Designing a nanobody against a UPF0434 protein

The starting design was a nanobody of 114 residues, modelled with its three CDR loops and part of its framework lying against the target, the UPF0434 protein F2645_08485 from an Actinomycetes bacterium. Every structure and outcome here came from computer predictions assessed at the interface, and none was measured.

Target sequence: MNIDPALLTILACPEDKGPLWFVESENLLFNPRLQRLYPVIDGIPVMLIQESSAVTDTEAQRLQGIITSQGLNPTF

Starting nanobody: QVQLVETGGGLVQPGGSLRLSCTASGFTSEDNLRTWYRQAPGKQRELVAVIGYDPRRKNYTDSVRGRFTISRDNTKNMVYLQMNSLKPEDTAVYYCNVLGTASWGQGTQVTVSS

A model of the two together, with the target as the first chain:
Amino acid sequence: MNIDPALLTILACPEDKGPLWFVESENLLFNPRLQRLYPVIDGIPVMLIQESSAVTDTEAQRLQGIITSQGLNPTF
Amino acid sequence: QVQLVETGGGLVQPGGSLRLSCTASGFTSEDNLRTWYRQAPGKQRELVAVIGYDPRRKNYTDSVRGRFTISRDNTKNMVYLQMNSLKPEDTAVYYCNVLGTASWGQGTQVTVSS
């Protein structure tokens, strides 16, 4: 699951333009502000709103927990 | 629906330069990341460069940093890749993409050979 690091430092949510968290263990990009997920296919982030998914509050808390416990940094 | 056309490839000697161009149509003017990828025979497609709608937001894979420059002209809906100090390992088919689209163009062949 190999997003090029050069790409990670520039990725922004296509909806709110804010930073995203790449949750490598789940192979997804997470926007905690809008509670949206963006898929990553063959190392290419799918940065299209129509391809994103909403998550429940429970799932968002779970992902936030992973971010916190693994010390994941935002894309910017 | 996004349509992409890459041009500007060719055969060049090591140390030479080429300028690739990408026209894109059928996408919105939203802040879409524009990218160049390349694929050499028998290798996976790899990122070369990325640029945001704001052209100050750009980055490069390490192997081309300092040699390649990505730019865009939003009035013409063009994206460019200036490639200087070309090396044989830069030989590949180069593709432009609007990040996240499923569509890829035909690409443009760059061959660096003495």

Residues are numbered sequentially along each chain, without an antibody numbering scheme. In the binder's CDR1, D31 lay against target K17, and L33 against target L11. In CDR2, V50 rested on target L7 and I10, R57 hydrogen-bonded to the backbone of I10, and N59 hydrogen-bonded to T9 and the backbone of A6. In CDR3, L99 met target L7, P45 and M47. From the framework, L47 covered target D4, A6 and L7, T61 hydrogen-bonded to D4, and W104 touched I44.

Each candidate made one or two replacements in the incumbent, the best binder so far, and was compared with it.

The first candidate combined N59->K and L99->E, and it was dropped, predicted to bind worse. It had no reliable pose, so its contacts could not be read. The replacements removed the asparagine that hydrogen-bonded to target A6 and T9 and put a charge where leucine had met a nonpolar surface. Either could have been responsible.

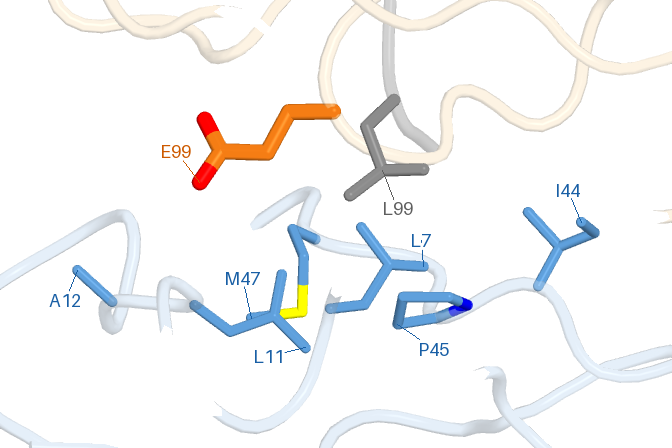
L99->E near target L7, P45 and M47, with the old side chain gray, the new one orange and target residues blue. Throughout, dashed lines are the polar contacts of just the one model drawn; the description keeps to bonds found in a majority of the models.

The predicted effect of D31->I on binding, judged against the incumbent, was neutral. The aspartate had rested on target K17, whereas the isoleucine met target L48. Binder N59 gained contact with target I10, and binder T61 lost its hydrogen bond to D4. These exchanges apparently balanced, and the starting design stayed.

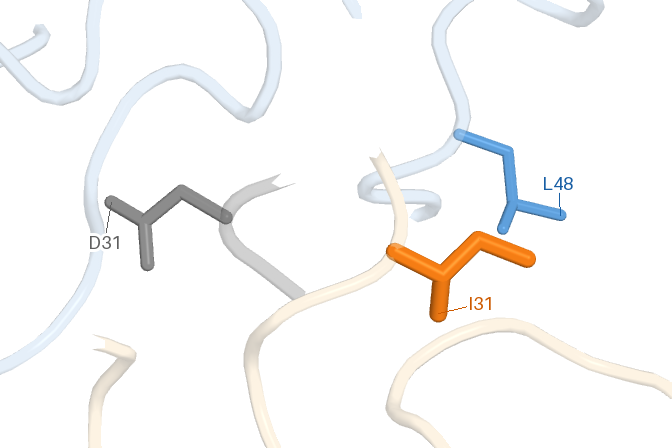
D31->I with target L48, the old binder overlaid on the new pose.

With L33->F, the binder likely ranked above the incumbent. The leucine had reached only target L11, while the phenylalanine spread across I10, L11, A12 and M47. Filling out this nonpolar patch with a broad ring probably outweighed the loss of binder T61's bond to target D4 and of binder L99's contact with L7. This candidate became the incumbent.

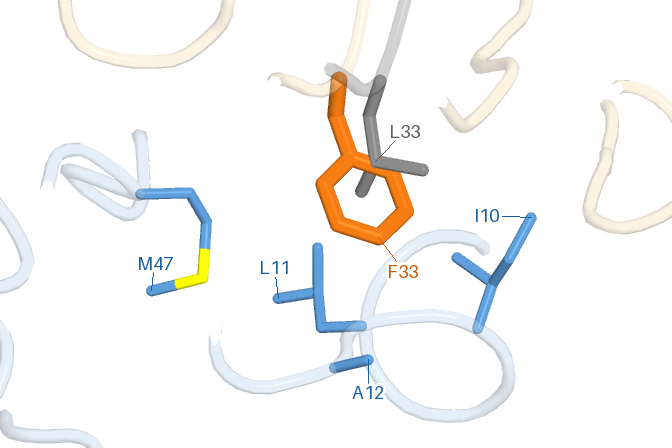
L33->F among target I10, L11, A12 and M47.

For D31->L, no effect on affinity was expected. In this incumbent the aspartate formed a salt bridge with target K17. The leucine instead lay against target P14 and K17, and binder L99 picked up M47. Nonpolar contact seemed a fair trade for the charge pair, and the replacement was not kept.

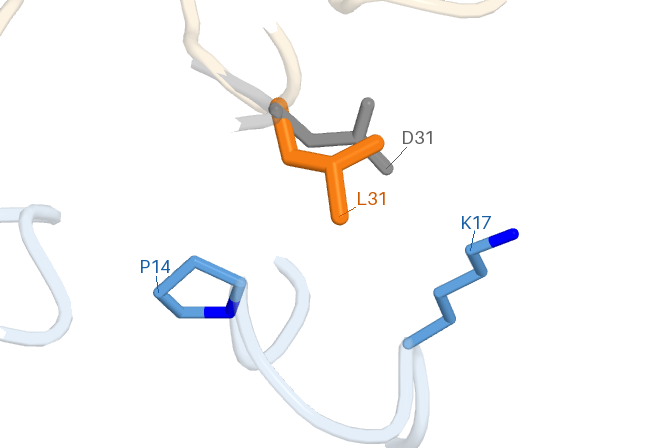
D31->L beside target P14 and K17.

The K58->T variant looked, in the model, like neither a better nor a worse binder than the incumbent. Both lysine and threonine only grazed target I10, so this CDR2 side chain presumably had little to gain or lose. The lysine stayed.

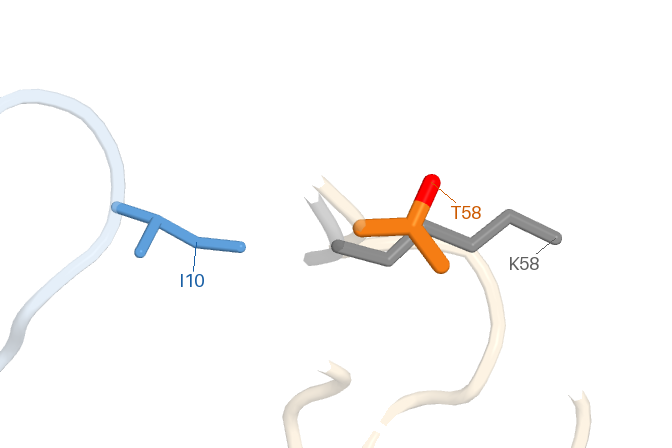
K58->T near target I10.

According to the structural model, V50->M greatly decreased binding. The methionine kept the valine's contacts with target L7 and I10 and added L11, and binder N59 also reached I10. However, binder R57 lost its hydrogen bond to the I10 backbone. The longer side chain may have crowded a site that valine already filled, so touching more of the target was no guarantee of a better fit.

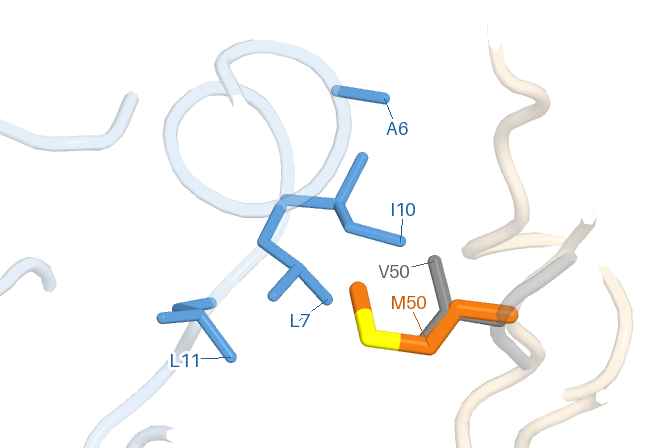
V50->M with target A6, L7, I10 and L11.

The G100->F variant was dropped as a weaker predicted binder. This CDR3 glycine had skimmed the target loop at I44, P45, V46 and L48, whereas the phenylalanine settled against L48. Glycine has no side chain and can adopt unusual backbone angles, and either property may have let CDR3 lie close to that loop.

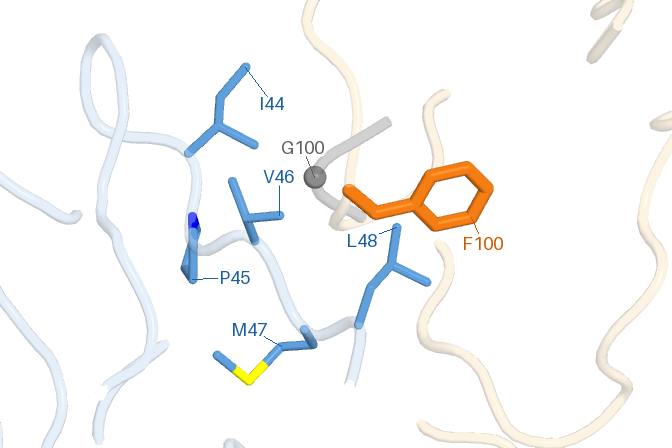
G100->F along the target loop from I44 to L48.

Judged against the incumbent, the computed effect of L99->W was a reduction in binding. The leucine had sat on target P45, but the tryptophan met L48 instead, while binder R57 gained a hydrogen bond to the backbone of target T9. The large ring probably could not occupy the leucine's place, and its new contact did not compensate.

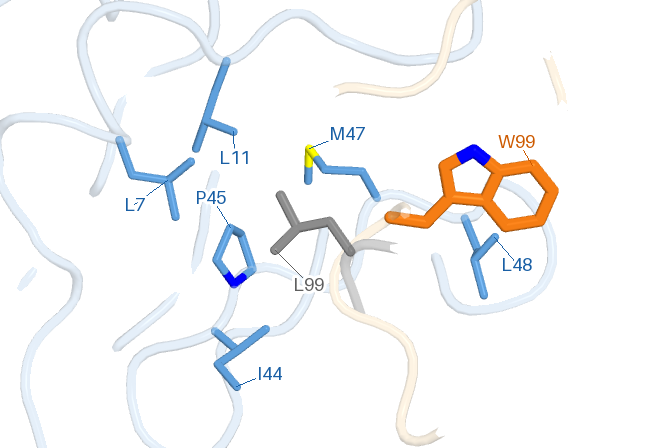
L99->W with target P45, M47, L48 and their neighbours.

With V50->L and G100->R together, the binder likely ranked far below the incumbent. The leucine touched target L7 and I10, just as valine had, and the arginine lay against target L48. The contacts alone did not explain so large a fall. Both positions had already responded poorly to added bulk, but their shares of the loss could not be separated.

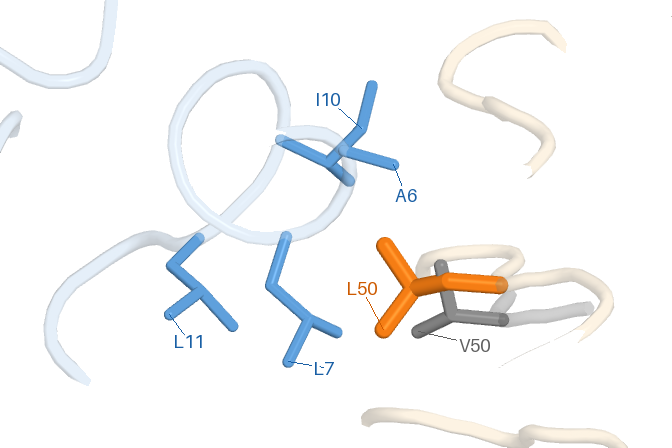
V50->L with target A6, L7, I10 and L11.

The expected effect of R57->D on affinity was nil. The aspartate still touched target I10, but lacked the arginine's backbone hydrogen bond and its contact with target F76. Meanwhile, contact with target M47 passed from binder F33 to L99. Tolerance of a charge reversal suggested that the arginine contributed less than its contacts implied, although it stayed in the incumbent.

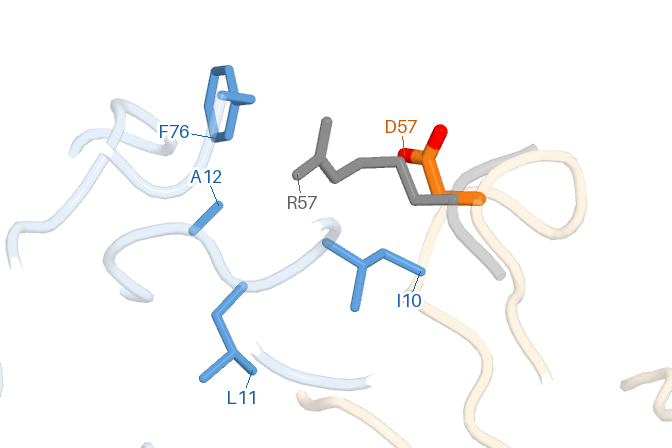
R57->D near target I10 and F76.

The Y53->W variant looked like a better binder than the incumbent in the prediction. This CDR2 tyrosine had made no consistent contact with the target. The tryptophan reached target A12, P14 and K17, and binder L99 regained M47. A wide aromatic face suits a proline ring and the hydrocarbon stem of a lysine, which plausibly explained the gain. This candidate took over, carrying F33 and W53.

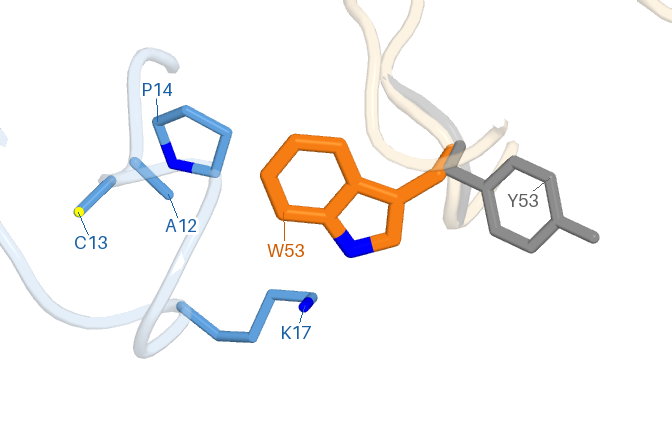
Y53->W beside target A12, C13, P14 and K17.

According to the model, V98->I with L99->R decreased binding. The valine had brushed target L48, and the isoleucine found no lasting partner. The arginine exchanged the leucine's contact with target P45 for L48 and made a backbone hydrogen bond with M47. Farther away, binder D31 lost its salt bridge to target K17, and binder F33 slipped from I10 and A12 toward L7. The pair seemed to disturb CDR1's seating, though neither replacement could be singled out.

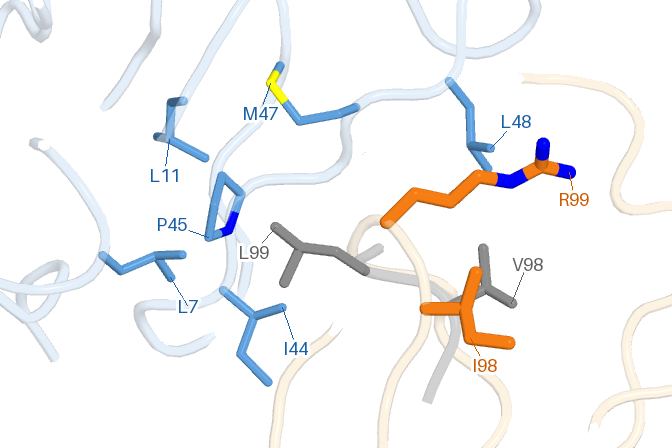
L99->R and V98->I near target P45, M47 and L48.

The variant combining D31->L and T101->V was a keeper, predicted to bind better. The leucine again traded the salt bridge with target K17 for nonpolar contact with P14 and K17. In CDR3, the valine rested on target L48, which threonine had only grazed, and swapping a hydroxyl for a methyl suits such a neighbour. D31->L alone had been neutral, but that was before W53 arrived on the same patch, so the credit remained with the pair. Both joined the incumbent.

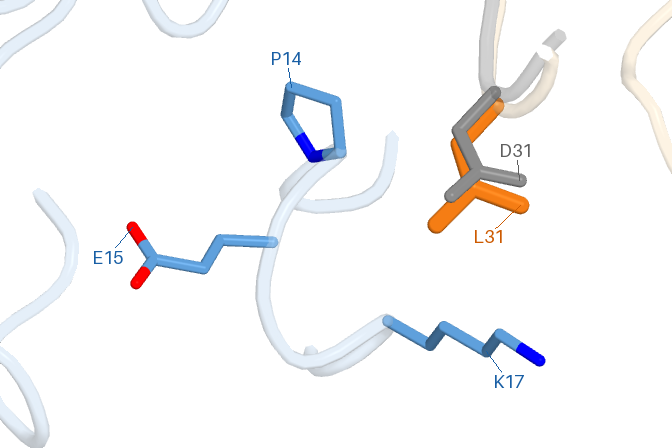
D31->L beside target P14, E15 and K17.

The predicted effect of V50->K, relative to this new incumbent, was a large reduction in binding. The valine had nestled against target L7 and I10, while the lysine variant could not be placed with confidence. A long, charged side chain was presumably a poor match for this tight, nonpolar site.

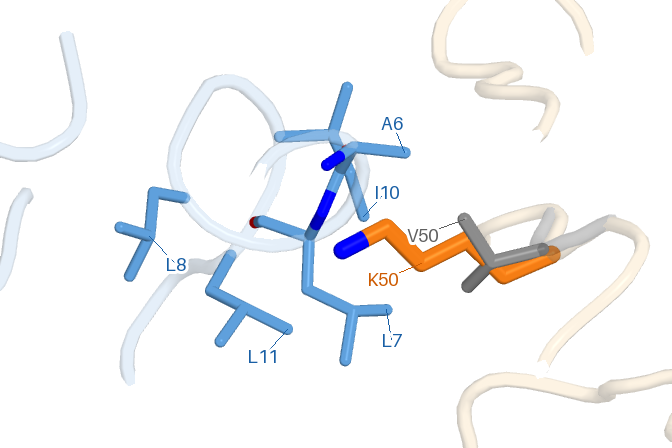
V50->K near target L7, I10 and L11, with the variant overlaid on the earlier design's pose.

With L99->V, the binder likely ranked far below the incumbent. The valine still touched target P45 and M47, but the backbone hydrogen bond that L99 now made with M47 disappeared, while binder G100 formed one with P45. In the framework, Y37 and W104 lost target I44, and Q44 lost target M1. Valine branches next to the backbone, which may have shifted CDR3 and tilted the framework away.

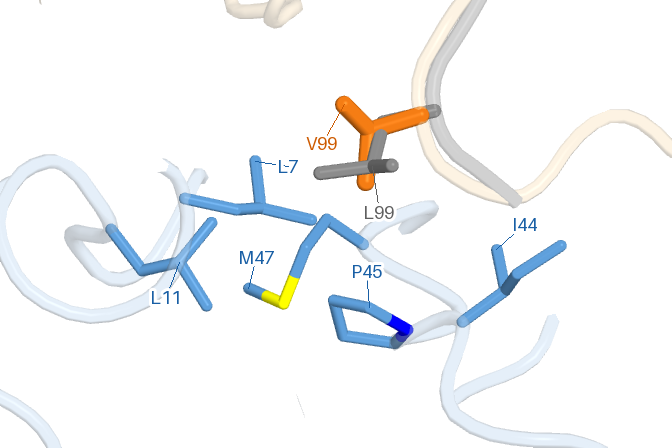
L99->V with target I44, P45, M47 and their neighbours.

The computed effect of G100->P on affinity was strongly detrimental. The proline pressed on target V46 and L48, where glycine had only skimmed the loop. Binder V101 gained target I44, but the same framework contacts with I44 and M1 were lost. Proline restricts the backbone and lacks an amide hydrogen, so it probably reshaped CDR3.

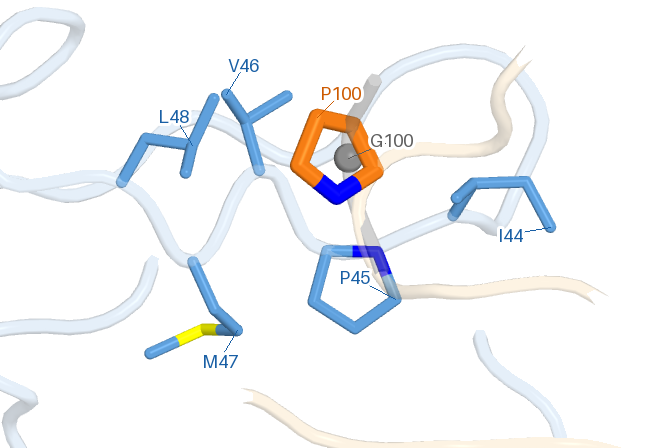
G100->P along the target loop from I44 to L48.

The G100->Y variant was modelled as a worse binder than the incumbent. The tyrosine reached target V46, L48 and E51, while binder N59 gained I10 and binder R57 lost F76. As with phenylalanine, the ring found partners without bringing any benefit, reinforcing the inference that this position needed glycine's small size or flexibility.

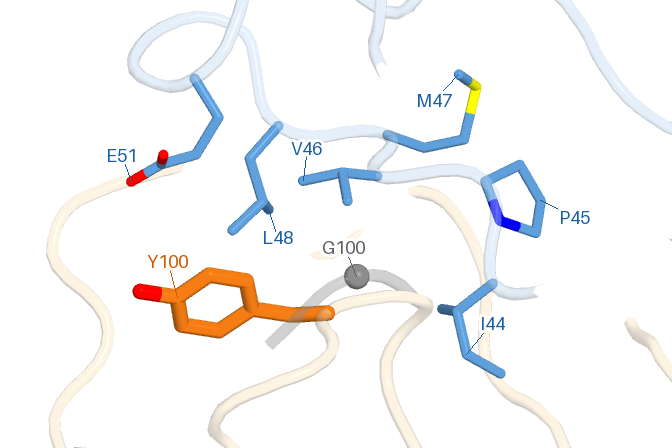
G100->Y with target V46, L48, E51 and their neighbours.

In the structural model, L99->I sharply decreased binding. The isoleucine kept target P45 and M47 and added L7, yet the backbone hydrogen bond to M47 vanished, along with the framework contacts to target I44 and M1. Isoleucine matches leucine in size but branches like valine, and it produced the same losses. Shape therefore seemed to matter here beyond hydrophobicity.

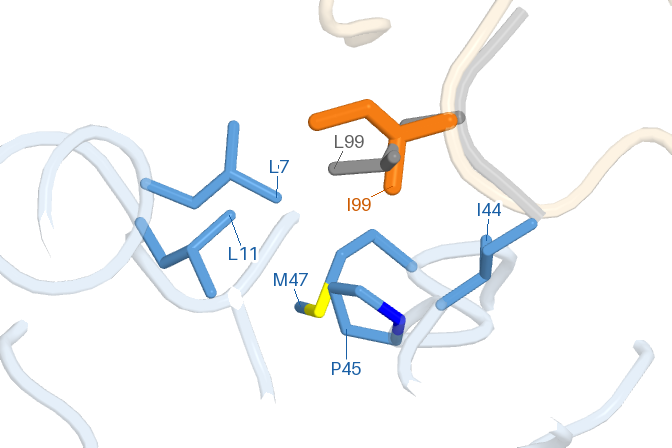
L99->I with target L7, I44, P45 and M47.

The variant pairing L99->G with V101->Y was dropped, with weaker binding predicted. The glycine kept the backbone hydrogen bond to target M47 but gave up the leucine's nonpolar contacts, and the tyrosine hardly reached target L48. Binder L31 came away from target P14 and K17, and binder F33 from I10. New contacts, including a hydrogen bond from binder N32 to the M47 backbone, apparently fell short, and the loss could not be assigned to either replacement.

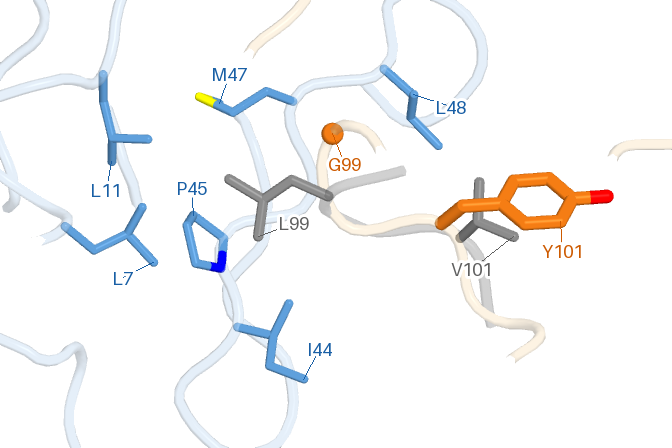
L99->G and V101->Y near target P45, M47 and L48.

The best design overall therefore carried D31->L, L33->F, Y53->W and T101->V. It was predicted to bind far better than the start, with a confidently modelled interface.

Final nanobody: QVQLVETGGGLVQPGGSLRLSCTASGFTSELNFRTWYRQAPGKQRELVAVIGWDPRRKNYTDSVRGRFTISRDNTKNMVYLQMNSLKPEDTAVYYCNVLGVASWGQGTQVTVSS

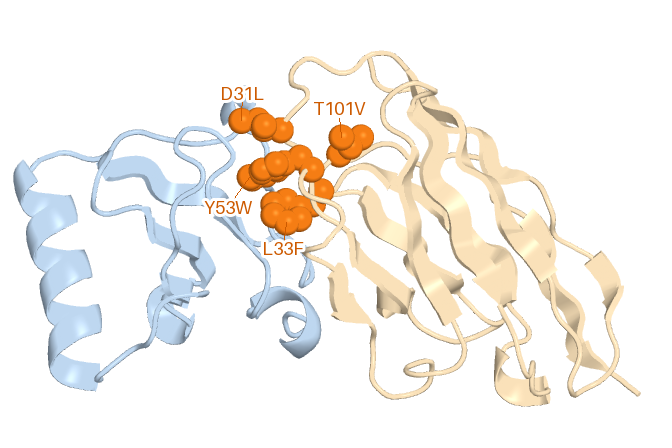
The final complex, with the target pale blue, the binder pale orange and side chains that differ from the start as orange spheres.

For this target, the predictions favored closely fitted nonpolar contact. Aromatic rings at binder positions 33 and 53 each helped, with phenylalanine covering target I10, L11, A12 and M47, and tryptophan covering A12, P14 and K17. Leucine at 31 and valine at 101, favored as a pair, extended that coverage over target P14, K17 and L48.

The predictions also favored keeping the binder's compact V50 against target L7 and I10, L99 against P45 and M47 with its backbone hydrogen bond, and G100 beside that loop. Binder N59's hydrogen bonds and the framework contacts with target I44 and M1 accompanied the best design, though they were never tested alone, while binder positions 57 and 58 each tolerated the replacement tried. The changes to avoid were longer or charged side chains at 50, departures from leucine at 99, especially to valine or isoleucine, and rings in place of glycine at 100.